The target was an AA1-like domain-containing protein from Stachybotrys.

Target sequence: MQFTTGLLALAFAISGTVAAPSPALEERQYQGFFHIQHYTEPNCEGTLITGQVFTDIASTDGTCLQPNPVTTYPSFRLRTIDGTPRPLQIFSNSDCSTANGGAVVTVLPTTPIYTCYTQQVGSAIFT

Starting minibinder sequence: MKEILKLSDYPSEEEFLVDVIRRVAEKPSGQFTIKYIDDKEIIITDDGHKYVYDLDKKKAYLEE

Predicted starting complex, target first:
């Protein structure tokens, strides 16, 4: 006896799973990004050294993102935004926490570009 | 063959820079570093892709 009904129903019910994982992975398509720039001195003074882009897509959903290489620069500036990404929490700690007096700011897609934060960037997460 | 993006095709330098970054930002990693070499170019290197923004020529192109 073949469970053809179960196979077809499993394929259909679980096919929603198959279709959902594959297209959902690609369908958590690009929502936008935040681009920040690191400076060597507080208050976005000194030298612009490097930048980081954090993109709101499926692979970054709920993921604690860490700069690579790790940065220790004392300030960063929001330089460009694309689209309408979810709010991004930017932490001084590397573990997306405020433990041991770690700092956090939240950057929104409506945050004015060129806003300066006197804070290190150890990690970030889309909320 | 390189794709050439020209600053003159955009309403502002802001929108030009955003489009340059977006072409890299849609990759699966979703995070990458931009390196700046003086004010003449931006090199985007993280997943083996490189965009060069030449401030003197007001152009950007993807180097592969």
């Amino acid at each position: 006896m073949q469970f053809t009904t179960g196979l077809l129903a499993l394929a259909f019910a679980i096919s929603g799973t198959v279709a959902a994982p594959s297209p959902a992975l690609e369908e958590r398509q690009y929502q936008g990004f935040f681009h920040i720039q690191h400076y060597t001195e507080p208050n976005c003074e000194g030298t612009l050294i490097t930048g980081q882009v954090f993109t709101d897509i499926a692979s970054t959903d709920g993921t604690c993102l860490q700069p690579n290489p790790v940065t220790t620069y004392p300030s960063f500036r929001l330089r460009t935004i694309d689209g309408t990404p979810r709010p991004l929490q930017i932490f001084s700690n590397s573990d997306c926490s405020t433990a041991n007096g770690g700092a956090v700011v939240t950057v929104l897609p409506t945050t004015p570009i060129y806003t300066c934060y006197t804070q290190q960037v150890g990690s970030a997460i889309f909320t | 063959m390189k794709e050439i993006l020209k600053l003159s095709d955009y309403p502002s330098e802001e929108e030009f820079l955003v489009d340059v970054i977006r072409r890299v930002a849609e990759k699966p990693s979703g995070q990458f570093t931009i390196k700046y070499i003086d004010d003449k170019e931006i090199i985007i290197t993280d997943d083996g892709h490189k965009y060069v923004y030449d401030l003197d020529k007001k152009k950007a192109y993807l180097e592969e």

All structures and changes in binding described here were computed, not measured.

The first candidate combined E26Y and I34S, and predicted affinity was essentially unchanged. In a binder loop, tyrosine lay against target Y30 as glutamate had. On the binder's second strand, serine gave up isoleucine's packing against target H35, G51 and V53, but kept the backbone pairing with G51 and added a hydrogen bond there. Gains and losses may have cancelled, and the starting design remained the baseline.

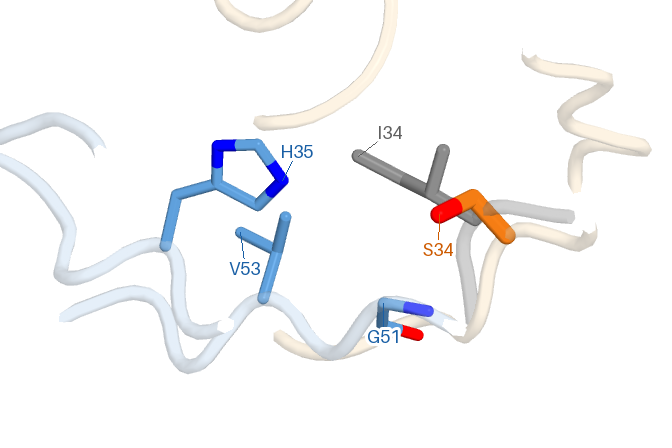
I34S beside target H35, G51 and V53, with the old side chain gray, the new one orange and target residues blue. Here and below, any dashes link polar atoms that lie close in one sampled model; the discussion ignores those that don't recur across predictions.

Q31E with I34R made a much poorer predicted binder. Binder Q31 had rested on target F54 and hydrogen-bonded to the backbone of Q66, while I34 had covered H35, G51 and V53. Opposite charges on this strand may have suited those largely uncharged surroundings badly, but the complex could not be modelled reliably, so the cause stayed uncertain.

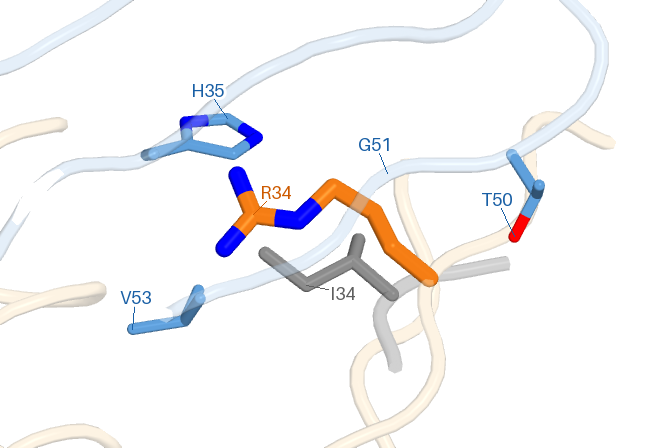
I34R near target H35, T50, G51 and V53, with the variant superimposed on the earlier design's pose.

A25L with T45S came out ahead in the prediction and became the baseline. Leucine, on the binder's first helix, kept alanine's contacts with target F33 and T55, while its backbone hydrogen bond moved from T55 to target R28. The binder shifted, and its E13 gained a salt bridge to target R79. Position 45, on the third strand, made no lasting target contact with either side chain. A larger hydrophobic group beside F33 was a plausible benefit, although neither substitution was tested alone.

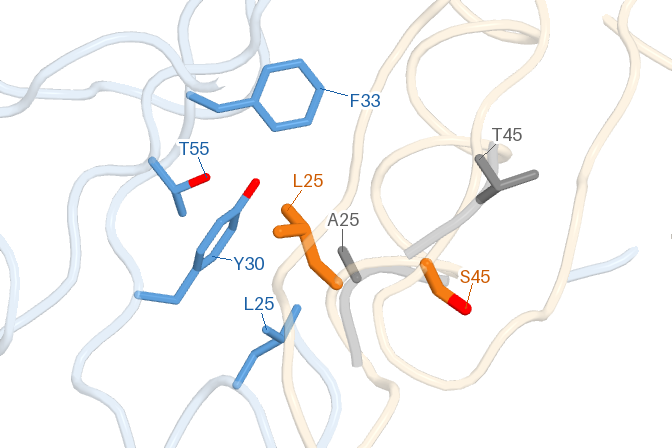
A25L and T45S with target L25, Y30, F33 and T55, the old binder superimposed on the new pose.

I21L alone was strongly disfavored by the calculation. Isoleucine had reached from the binder's helix to target F33, H35 and V53, and with leucine no dependable binding arrangement emerged. The two are equally large and similarly hydrophobic but branch at different carbons, suggesting that shape mattered here.

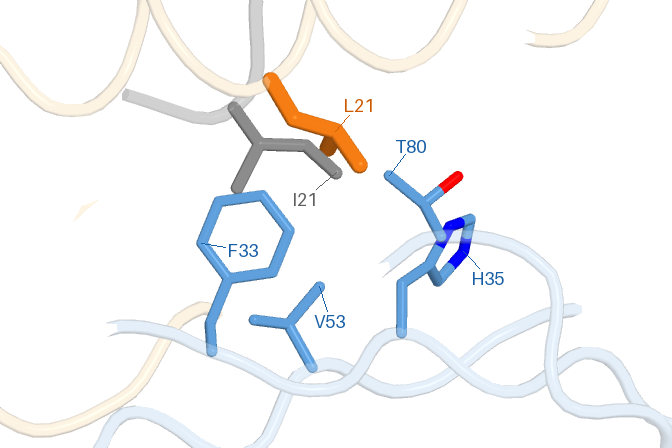
I21L beside target F33, H35, V53 and T80.

Predicted affinity was lower for V18L with I21D, both in the helix. Leucine kept valine's contacts with target T80 and D82 but lost F33. Aspartate left target V53, hydrogen-bonded to H35 and T80, and formed a salt bridge with R79. In the shifted complex, binder E13 and E14 lost their own bridges to R79. The new polar bonds apparently did not repay the lost packing and ion pairs.

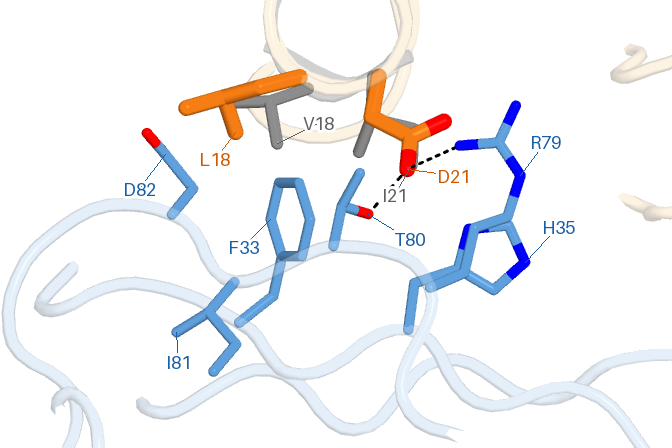
I21D and V18L with target F33, H35, R79, T80, I81 and D82, the old binder superimposed on the new pose.

G30K with F32A gave a much better predicted binder, which became the baseline. Glycine, in the loop before the second strand, had only grazed target R28. Lysine lay against target T60, and its backbone paired with T55. On the strand, alanine still touched target V53 and now made backbone hydrogen bonds with Q52 and V53. The binder moved, bringing its P28 against target I57 and its Q31 against F54. Removing the bulky ring may have let the strands pair more closely while lysine extended the contact, but their contributions were not separated.

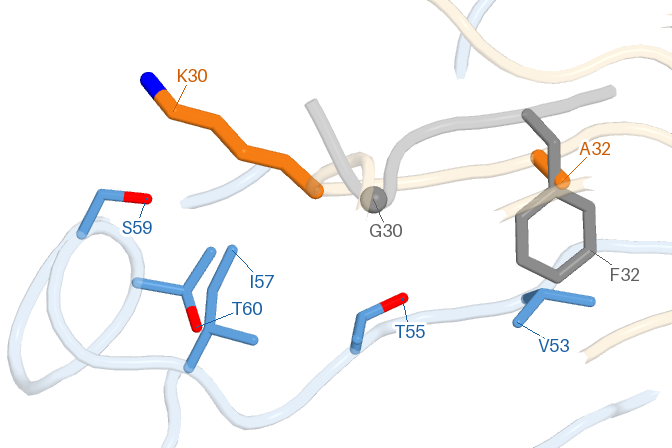
G30K and F32A with target V53, T55, I57, S59 and T60, the old binder superimposed on the new pose.

The helix substitutions E13W and V18A were expected to hurt badly. Binder E13 had formed a salt bridge with target R79, and V18 had fitted against F33, T80 and D82. Tryptophan cannot supply that charge and alanine fills less space, so either loss could have mattered. The candidate's position on the target was too uncertain to interpret.

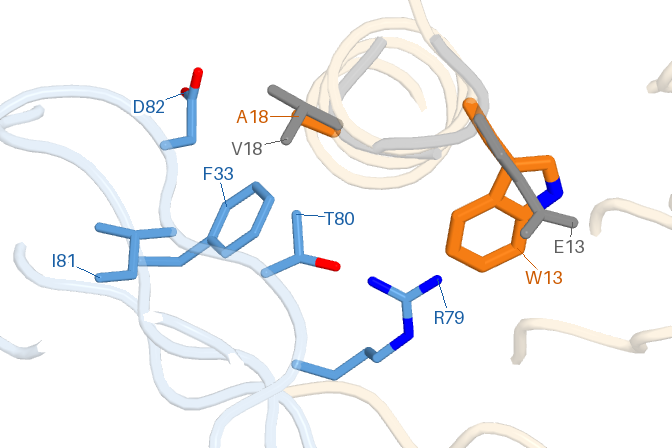
V18A and E13W with target F33, R79, T80, I81 and D82.

L25I with I34Y fell far behind in the prediction. On the helix, isoleucine traded leucine's contact with target F33 for Y30 and a backbone hydrogen bond to R28. On the strand, tyrosine kept the backbone bonds, reached target H35 and T50, and hydrogen-bonded to Q37. However, the binder shifted, its P28 left target I57, and its S29 lost a backbone bond to T55. Added local contacts may thus have cost the fit elsewhere.

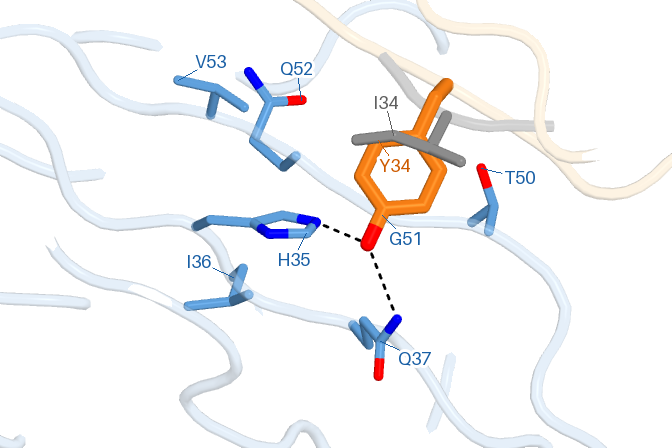
I34Y among target H35, I36, Q37, T50, G51, Q52 and V53.

For V18A with K30R, predicted affinity was much lower. Alanine only skimmed the target patch of F33, T80 and D82 that valine had covered. Arginine preserved the loop's positive charge and some hydrogen bonding to target T55, but lost lysine's backbone pairing there and its contact with T60. Helix and loop both seemed to loosen, so neither substitution could take the blame alone.

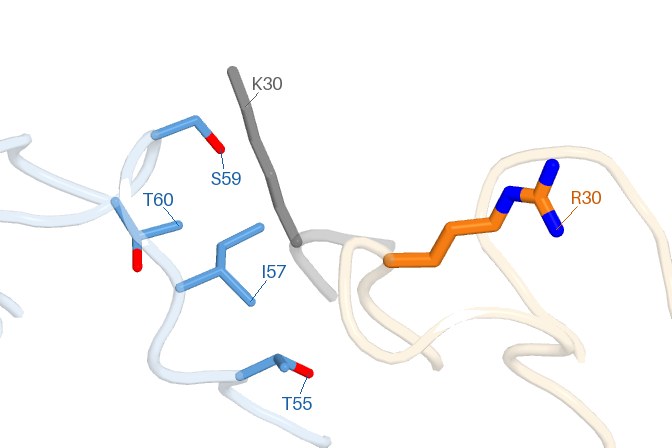
K30R near target T55, I57, S59 and T60.

S8K, a single substitution in an early binder loop, was heavily disfavored by the calculation. Neither serine nor lysine touched the target consistently. Elsewhere, binder I34 gained contact with target H35, and binder P28 lost I57. These small differences did not explain so large an effect.

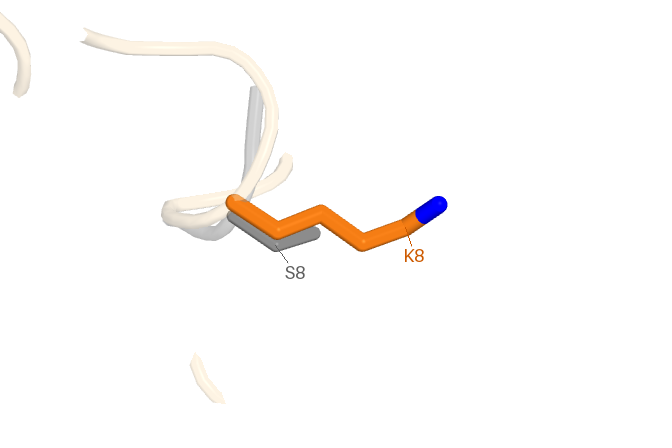
S8K, with no target residue close enough to be drawn.

K30Q with T33Q was a far poorer predicted binder. Glutamine in the loop reached target I57 and S59, but gave up lysine's contact with T60 and its backbone bonds to T55. On the strand, threonine's hydrogen bond to the backbone of target N68 gave way to packing on N68 and P69. The binder shifted, and its Q31 lost the bond to target Q66. The new contacts seemed poor replacements for these backbone anchors.

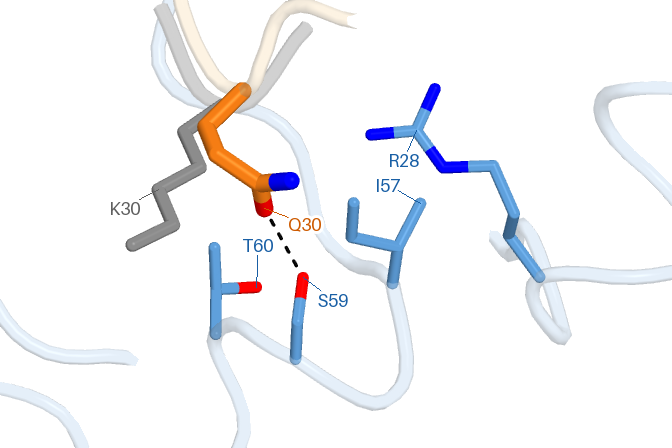
K30Q with target R28, I57, S59 and T60, the old binder superimposed on the new pose.

The calculation placed E14Q with I34L well behind the baseline. Binder E14 had made a salt bridge with target R79 and a hydrogen bond to Y114, while lying against T80 and I113. Neutral glutamine retained I113 and bonded to the backbone of R79 instead. Leucine kept the strand pairing and added contacts with target H35 and Q52. The lost charge was a reasonable suspect, though it was not isolated.

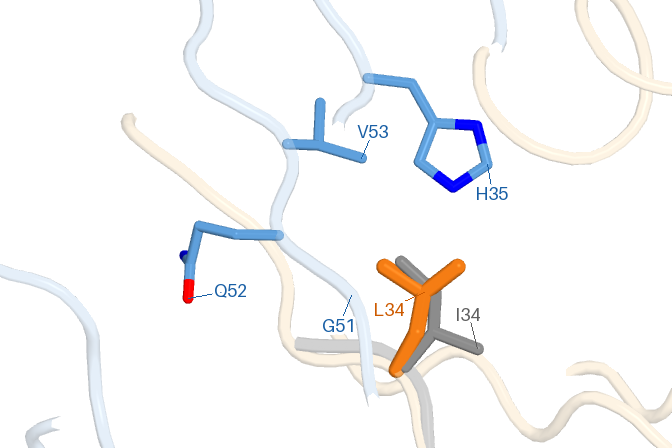
I34L beside target H35, G51, Q52 and V53.

Predicted affinity dropped sharply with Q31L and I34S. On the binder's strand, leucine touched target F54 and L65 but could not reproduce glutamine's hydrogen bonds to Q52 and the backbone of Q66. Serine kept the pairing with target G51 while losing the packing there. Its earlier tolerance pointed toward Q31L as the cause, but that result involved another baseline and another partner substitution.

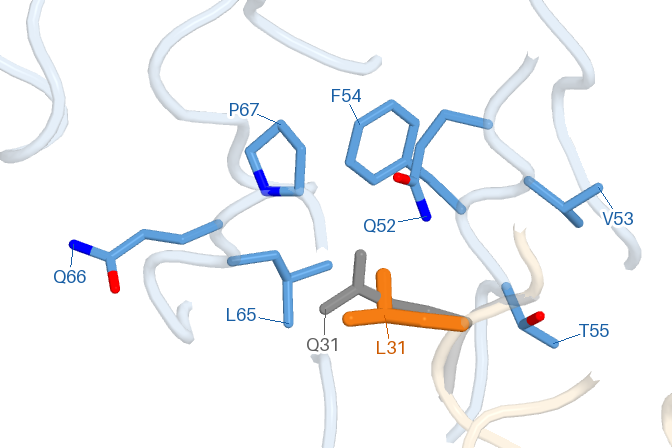
Q31L among target Q52, V53, F54, T55, L65, Q66 and P67.

P28L with A32G was expected to hurt considerably. Proline had rested on target Y30 and I57, whereas leucine found no stable partner. Glycine kept the backbone pairing with target V53 but lost alanine's packing and its bond to Q52. Binder S29 and K30 also lost backbone bonds to target T55. Both substitutions allow more backbone movement, which may have unsettled the loop and strand.

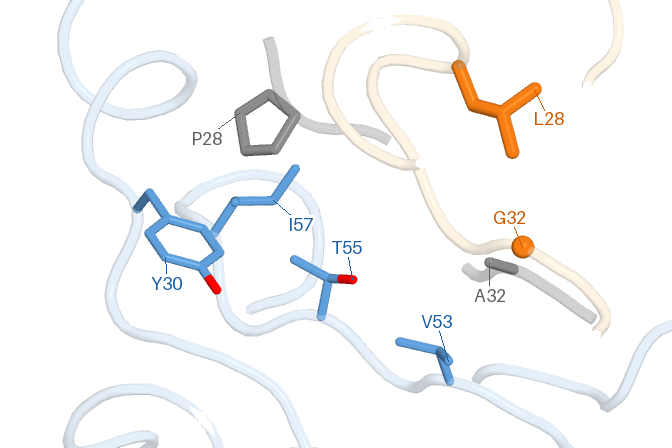
A32G and P28L with target Y30, V53, T55 and I57.

I21W with T33Y came out far behind in the prediction. Tryptophan touched the same target residues as isoleucine: F33, H35 and V53. Tyrosine lay against target N68 and P69 but lost threonine's hydrogen bond to the N68 backbone. Binder A32 also stopped packing against target V53, so the larger rings may have held the surfaces apart.

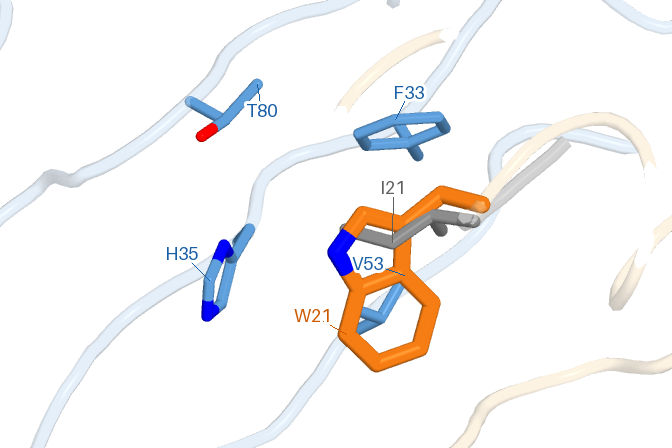
I21W beside target F33, H35, V53 and T80.

S29A was favored by the calculation and became the baseline. Serine and alanine both hydrogen-bonded to target T55 through the backbone of the binder's loop, so the contacts did not explain the gain. Alanine might have suited the loop's conformation better.

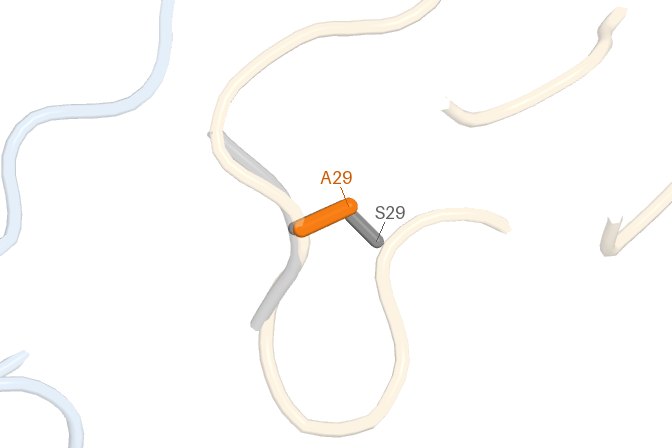
S29A, with no target residue near enough to be shown.

I34G with Y36Q made a substantially poorer predicted binder. Glycine preserved the strand's backbone bonds to target T50 and G51 but lost isoleucine's packing on G51 and Q52. Glutamine touched only target L48, whereas tyrosine had also covered I49 and T50 and hydrogen-bonded to Q37. Backbone pairing apparently could not make up for this lost side-chain coverage, and glycine may also have weakened the strand.

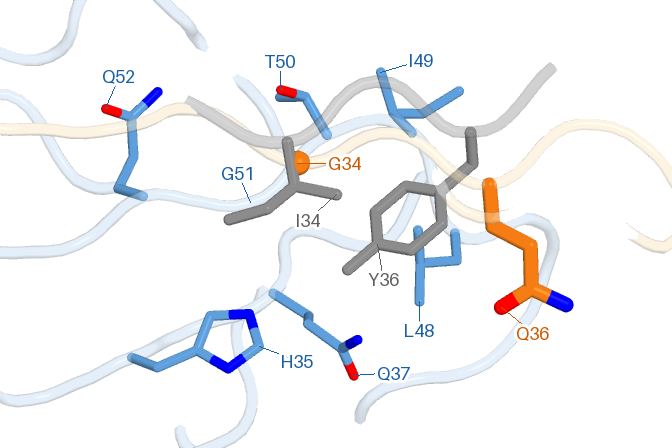
I34G and Y36Q with target H35, Q37, L48, I49, T50, G51 and Q52.

With E14D and D47I, predicted affinity was lower. Aspartate on the helix kept the salt bridge to target R79 and the hydrogen bond to Y114, but lost glutamate's packing on R79, T80 and I113. Position 47, in a binder loop, had no persistent target contact before or after. Length as well as charge may have mattered at position 14, although an indirect effect of D47I remained possible.

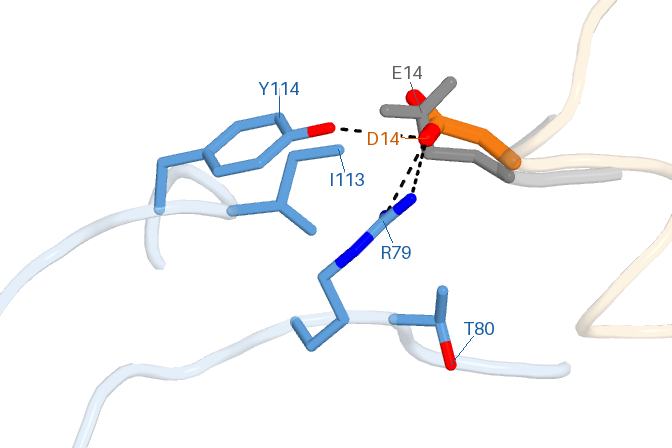
E14D near target R79, T80, I113 and Y114.

The best design carried A25L, S29A, G30K, F32A and T45S. It was a far better predicted binder than the start, and its interface was modelled with confidence.

Final sequence: MKEILKLSDYPSEEEFLVDVIRRVLEKPAKQATIKYIDDKEIIISDDGHKYVYDLDKKKAYLEE

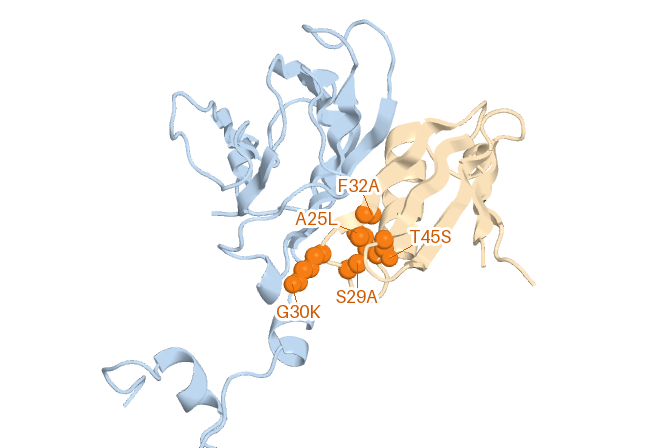
The final complex, with the target pale blue, the binder pale orange and side chains that differ from the start as orange spheres.

The predictions favored a binder that paired a strand with target T50 to T55 and laid a helix across F33, H35, V53 and T80. On the helix, they favored compact hydrophobic side chains at V18, I21 and L25, with the clearest evidence for isoleucine at 21. Around these, binder E13 and E14 supplied negative charge for target R79, and binder R22 supplied positive charge for D82.

In the binder's loop, the favored combination was a rigid P28 against target Y30 and I57, a small A29, and K30 reaching T60 with its backbone bonded to T55. Along the strand, it was a small A32, hydrogen-bonding Q31 and T33 toward the backbone of target Q66 and N68, a hydrophobic I34, and an aromatic Y36 over target L48 to T50.

The calculations argued against shrinking binder V18, reshaping I21, neutralizing E14, putting glycine in the strand, or trading hydrogen bonds to the target's backbone for bulk. They also disfavored lysine at binder position 8, away from the interface. Most substitutions were tested in pairs, so these preferences were firmer for the combinations than for any one residue.